# Reshaping a nanobody against archaeal Rpo11

The target is Rpo11, a subunit of archaeal DNA-directed RNA polymerase.

Target sequence: MPVKVLKNEGRELRLRISGESHTTLQLFRSRLNESKDVEYANYFQNHPDLDEPELYIRASEGKSAEKVFKRLCSDISKELSKLKL

Starting nanobody, numbered sequentially along the chain rather than by an antibody scheme: QVQLQESGGGLVQAGGSLRLSCTYSGQTDSIGTMGWFRQAPGKERETVATILLYVDVTQYADAVKGRFTISRDNAKDTVYLEMNSLKPEDTAVYYCASGRGLFNLGGYDNWGQGTQVTVSS

All the structures and binding effects here come from computation, not from experiment.

## Step 1: Asp29Glu and Phe103Gln

With Asp29Glu in CDR1 and Phe103Gln in CDR3, the nanobody is predicted to bind more weakly than the starting design. Its Asp29 only grazes the target's Met1 and Pro2, but its Phe103 packs against Thr24, Phe28, Cys73, Ile76 and Leu80, a largely hydrophobic patch on the target's helices.

The variant has no reliable modelled pose, so its new contacts are unknown. Putting a polar amide against that greasy patch is the likelier problem, although the paired replacements cannot be separated. The starting design remains the current lead.

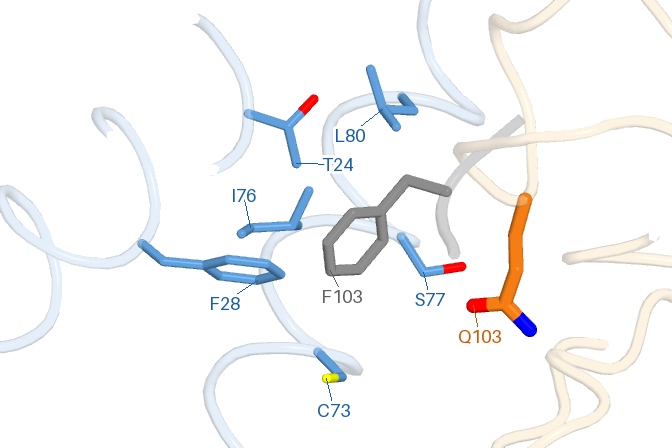
Phe103Gln laid onto the earlier design's pose near Thr24, Phe28, Cys73, Ile76 and Leu80, with the old side chain gray, the new one orange and target residues blue. Only one of the repeated predictions is pictured each time, with dashes for its possible hydrogen bonds; the text counts only contacts that most of the models share.

## Step 2: Gly32His and Phe103Met

Pairing Gly32His with Phe103Met weakens predicted binding. Gly32, in CDR1, sits just within reach of the target's Pro2, and histidine adds a ring where there was no side chain. Methionine keeps position 103 hydrophobic while trading a rigid ring for a flexible chain. No convincing complex emerges to show which change matters, and neither is kept.

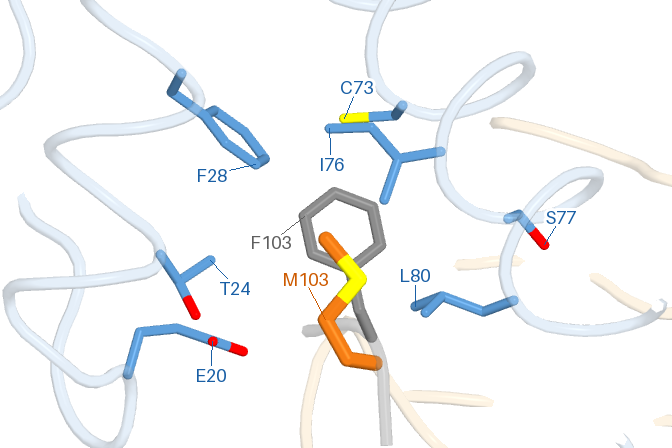
Phe103Met with target residues including Glu20, Phe28, Cys73 and Ile76.

## Step 3: Gly32Phe and Leu52Tyr

The combination of Gly32Phe and Leu52Tyr is expected to bind more weakly than the current lead. Gly32 brushes the target's Pro2, while Leu52, in CDR2, lightly meets its Cys73 and Ser77.

Light contact does not necessarily mean spare room, and either new aromatic ring could crowd the interface or disturb its own loop. With no dependable pose, that remains an inference. Both replacements are dropped.

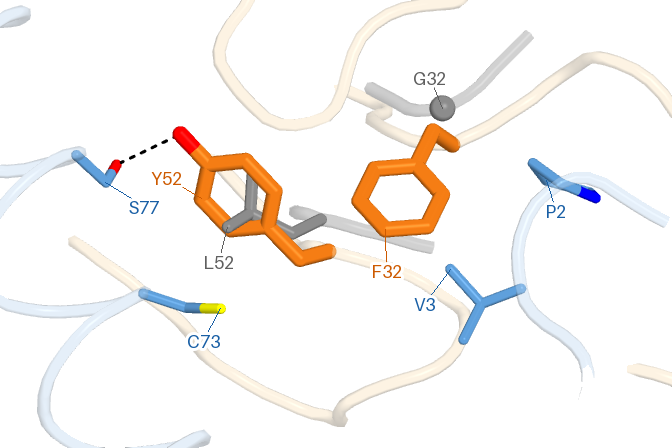
Leu52Tyr and Gly32Phe with the target's Pro2, Val3, Cys73 and Ser77.

## Step 4: Gly32Ile and Tyr54Thr

Gly32Ile together with Tyr54Thr gives weaker predicted binding. Tyr54, in CDR2, rests on the target's Met1 and Pro2, and threonine offers much less surface to cover them. The variant's placement is too uncertain to confirm that loss, and the current lead stays.

Histidine, phenylalanine and isoleucine at position 32 have now all appeared in weaker predicted binders. Glycine may provide needed space or backbone freedom, but each of those variants also carries another replacement.

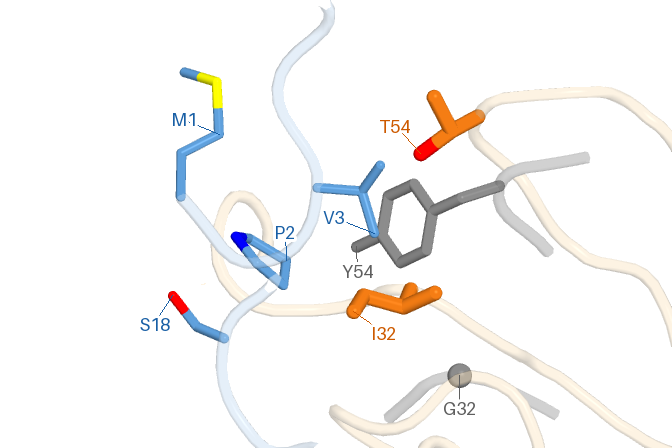
Tyr54Thr and Gly32Ile beside the target's Met1, Pro2, Val3 and Ser18.

## Step 5: Asp29Ser and Tyr108Trp

Asp29Ser with Tyr108Trp leaves predicted binding about the same. Where Asp29 only skims the target's N-terminus, Ser29 forms a backbone-to-backbone hydrogen bond with Met1. In CDR3, Tyr108 has no consistent contact with the target, and the larger tryptophan just reaches its Lys84. These peripheral additions seem to count for little, and the pair is not adopted.

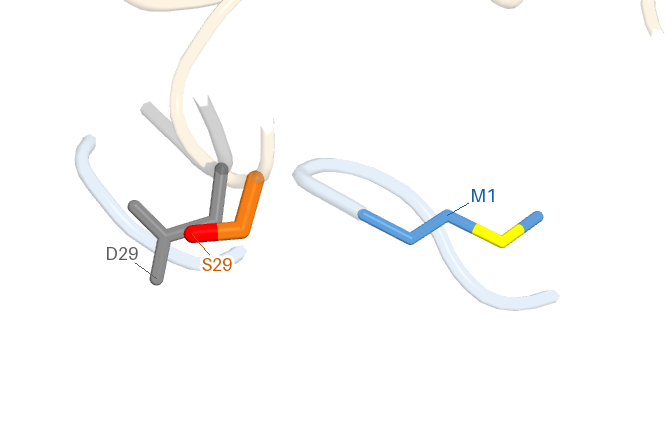
Asp29Ser next to the target's Met1.

## Step 6: Asp29Ser

On its own, Asp29Ser is predicted to bind about as tightly as the current lead. Serine grazes the target's Met1 and Pro2 just as aspartate does, without the hydrogen bond seen in step 5. That bond looks marginal, and the negative charge at position 29 looks dispensable. Asp29 stays.

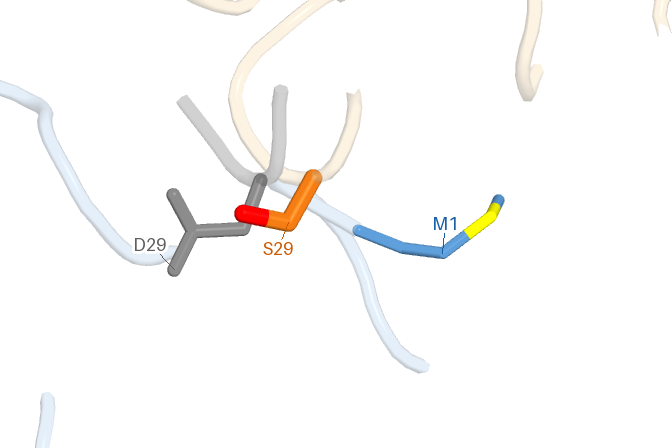
Asp29Ser and the target's Met1.

## Step 7: Gly99Arg

Gly99Arg, near the start of CDR3, makes no appreciable difference to predicted binding. Neither glycine nor the long, positively charged arginine holds a contact with the target here. Nearby, the nanobody's Phe103 gains packing on the target's Ser77, while its Leu102 loses packing on Phe28. Those shifts may offset each other, and the current lead is unchanged.

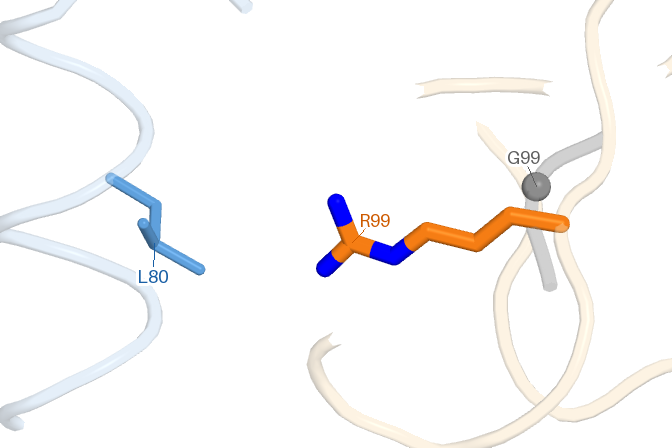
Gly99Arg shown with the target's Leu80.

## Step 8: Leu105Ile

After Leu105Ile in CDR3, predicted binding is essentially unchanged. Leucine packs against the target's Leu80, whereas isoleucine, which branches closer to the backbone, leans on Thr24. The nanobody's Gln59 also picks up a hydrogen bond to the target's Ser77. Either hydrophobic shape appears to find a partner on these helices, and Leu105 is retained.

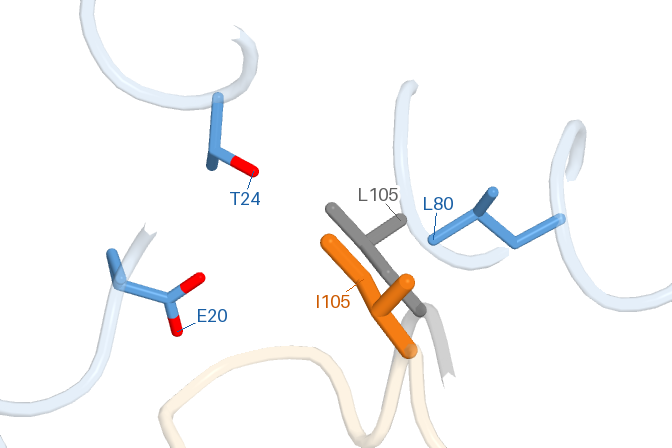
Leu105Ile among the target's Glu20, Thr24 and Leu80.

## Step 9: Leu102Gly and Phe103Ser

A nanobody carrying Leu102Gly and Phe103Ser is predicted to bind more weakly. Leu102 packs on the target's Val3, Glu20 and Phe28, and its backbone hydrogen-bonds to Glu20. Next door, Phe103 covers the hydrophobic patch between the helices.

Glycine and serine remove most of this nonpolar surface, and glycine may also loosen the loop. That plausibly explains why no well-defined complex is found, though each position's share is unknown. The pair is discarded.

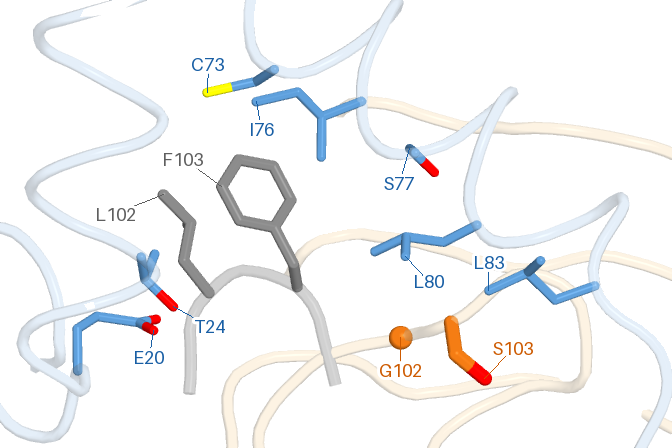
Phe103Ser and Leu102Gly laid onto the earlier design's pose near the target's Glu20, Thr24, Cys73, Ile76 and Leu80.

## Step 10: Asp29Met

Predicted binding holds steady with Asp29Met. Methionine is longer and much more hydrophobic than aspartate, yet it makes the same glancing contact with the target's Met1 and Pro2. A greasy side chain helps mainly when it can be buried, and this one apparently finds no pocket. It is not carried forward.

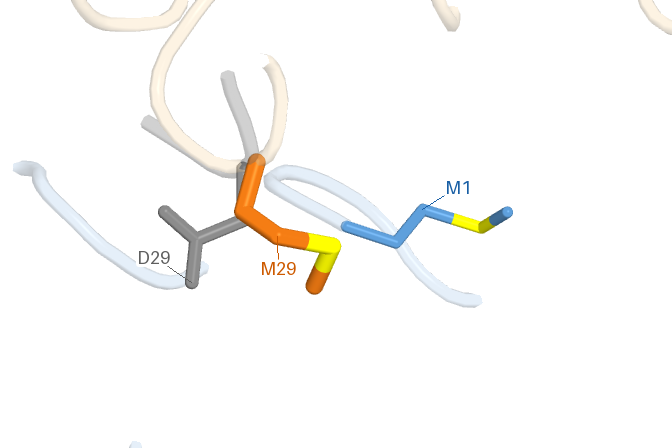
Asp29Met alongside the target's Met1.

## Step 11: Asp29Asn

Asp29Asn is expected to bind neither more tightly nor more weakly. Asparagine keeps roughly the shape of aspartate without its charge, and the light touch on the target's N-terminus becomes a backbone-to-backbone hydrogen bond with Met1. Such a bond needs no particular side chain, which fits the similar results for serine, methionine and asparagine. The starting design is still the current lead.

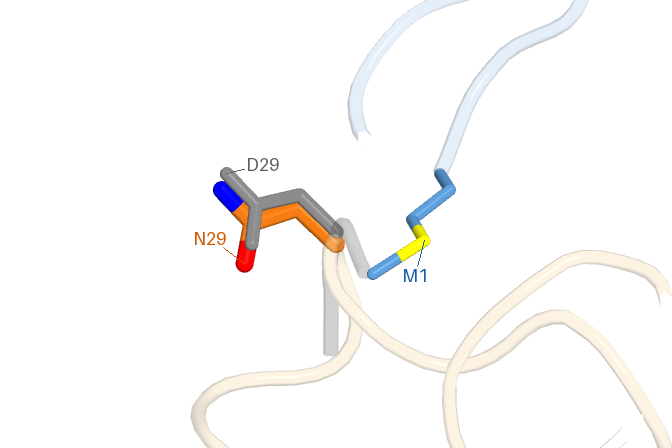
Asp29Asn beside the target's Met1.

## Step 12: Leu52Val

With Leu52Val, the nanobody is predicted to bind more tightly. Leucine only brushes the target's Cys73 and Ser77, but the shorter valine packs properly against Ser77. Its CDR2 neighbours gain too: Leu53 settles on the target's Met1, and Tyr54 on Phe69 and Lys70. The nanobody's Gln59 gives up its packing on Lys78.

A smaller side chain probably lets the whole loop sit more snugly against the helix, which would also fit the result with bulky tyrosine in step 3. The Val52 design becomes the current lead.

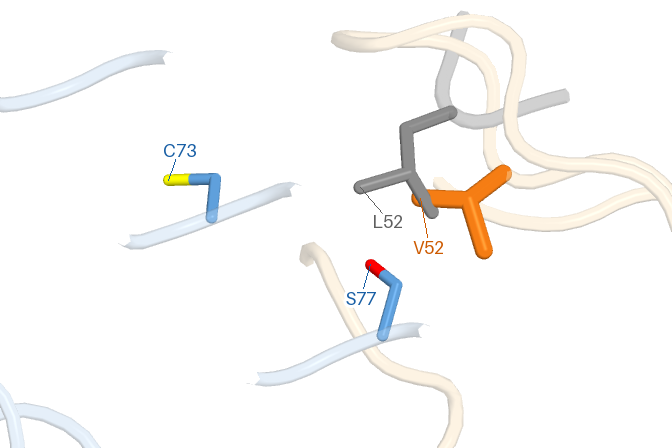
Leu52Val facing the target's Cys73 and Ser77.

## Step 13: Tyr54Met and Gly101Tyr

Adding Tyr54Met and Gly101Tyr yields a design predicted to bind much more weakly. In the current lead, Tyr54 spans the target's Met1, Val3, Phe69, Lys70 and Cys73. Gly101, in CDR3, lies lightly against its Pro2, Ser18, Gly19 and Glu20.

Methionine lacks the broad ring at position 54, and tyrosine at 101 may be too large for a spot so near the target. No trustworthy pose is available to distinguish these explanations, and both replacements are set aside.

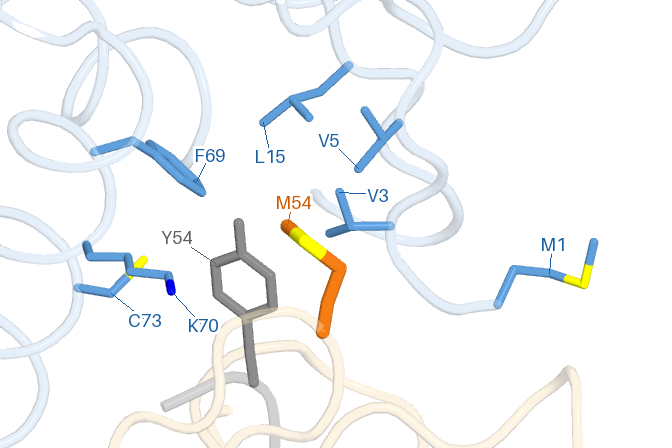
Tyr54Met with target residues including Met1, Val3, Phe69, Lys70 and Cys73.

## Step 14: Tyr54Leu

Tyr54Leu alone makes predicted binding far weaker. Tyrosine bridges the target's N-terminal residues and the helix bearing Phe69, and with leucine in its place the complex no longer settles into a clear arrangement.

Since this is the only change, hydrophobicity by itself seems insufficient here. The reach and flat face of tyrosine, and possibly its hydroxyl, appear to matter, consistent with the threonine and methionine variants. Tyr54 stays.

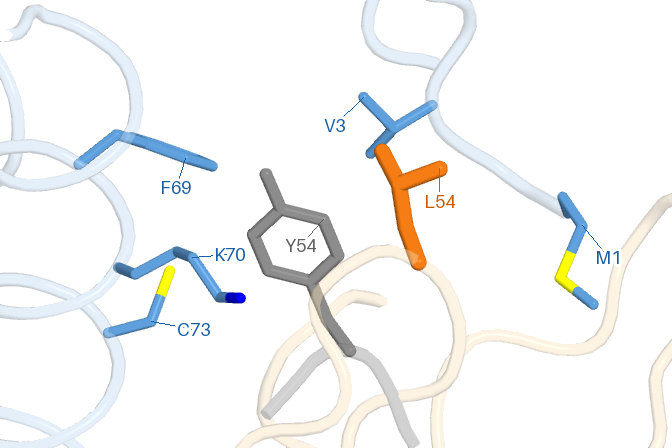
Tyr54Leu amid the target's Met1, Val3, Phe69, Lys70 and Cys73.

## Step 15: Gly99Arg and Phe103Met

Together, Gly99Arg and Phe103Met give a nanobody predicted to bind much more tightly than the current lead. Gly99 has no steady partner, whereas Arg99 hydrogen-bonds to the backbone of the target's terminal Leu85. Met103 keeps phenylalanine's packing on Phe28, Cys73 and Ile76, lets go of Thr24 and Leu80, and adds Ser77. Its backbone also hydrogen-bonds to the target's Glu20.

CDR2 shifts as well. Tyr54 exchanges the target's Lys70 and Cys73 for Val5, Val55 trades Ser74 for Phe69, and Val57 gains Lys70.

Flexible methionine may let CDR3 seat differently while arginine tethers it, but neither can take the credit alone. Before Val52 was present, Gly99Arg was neutral and Phe103Met with Gly32His weakened predicted binding, so context seems important. Both replacements join the current lead.

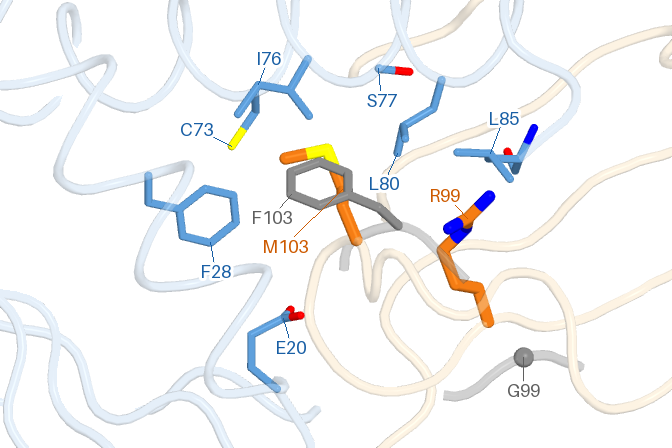
Phe103Met and Gly99Arg with target residues including Glu20, Phe28, Cys73, Ile76, Ser77 and Leu85.

## Step 16: Tyr108Trp

Tyr108Trp leaves predicted binding about where it was. Tyrosine and tryptophan each only skim the target's Leu85, although the nanobody's Val57 gains packing on Cys73. As in step 5, a larger ring at this edge seems to bury little extra surface, and Tyr108 is kept.

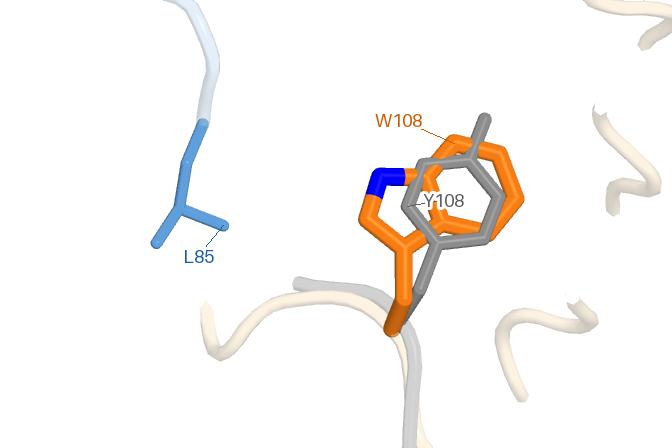
Tyr108Trp near the target's Leu85.

## The final design

The best design is that of step 15, carrying Leu52Val, Gly99Arg and Phe103Met. It is predicted to bind much more tightly than the starting nanobody, with moderate confidence in the modelled interface.

Final sequence: QVQLQESGGGLVQAGGSLRLSCTYSGQTDSIGTMGWFRQAPGKERETVATIVLYVDVTQYADAVKGRFTISRDNAKDTVYLEMNSLKPEDTAVYYCASRRGLMNLGGYDNWGQGTQVTVSS

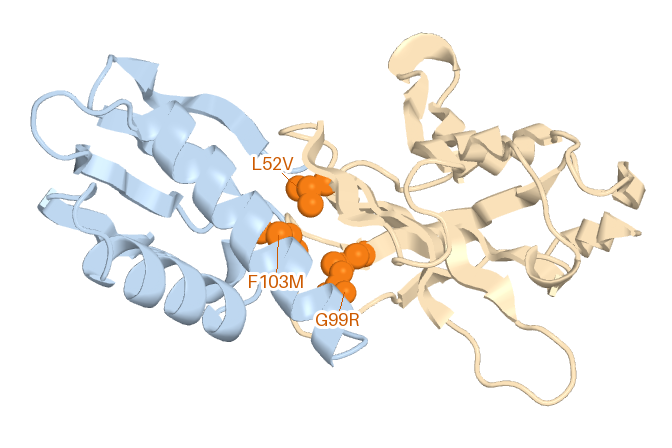
The whole final complex, with the target pale blue, the nanobody pale orange and the side chains that differ from the start as orange spheres.

## What Rpo11 wants from a binder

The predictions favor an interface carried by CDR2 and CDR3. In CDR2, they prefer compact valine at 52 and tyrosine at 54, whose ring covers the target's Met1, Val3, Val5 and Phe69. The nanobody's Val55, Val57 and Gln59 continue along the target helix from Phe69 to Lys78, though no alternatives were tried there.

In CDR3, they favor substantial hydrophobic side chains: Leu102 against the target's Phe28 and Phe69, Met103 against Phe28, Cys73, Ile76 and Ser77, and Leu105 against Thr23, Thr24, Leu27 and Leu80. Backbone hydrogen bonds from this stretch to Glu20 and Thr24 accompany the packing, and the nanobody's Asn104 also bonds to the backbone of Gly19. Met103 is favored in the company of Val52 and Arg99, which reaches the target's Leu85.

The clearest thing to avoid is losing Tyr54. Small or polar residues at 102 and 103, and bulky ones at 32, 52 and 101, are also disfavored, although that evidence comes only from paired replacements. Positions 29 and 108 tolerate some variety but offer little predicted gain.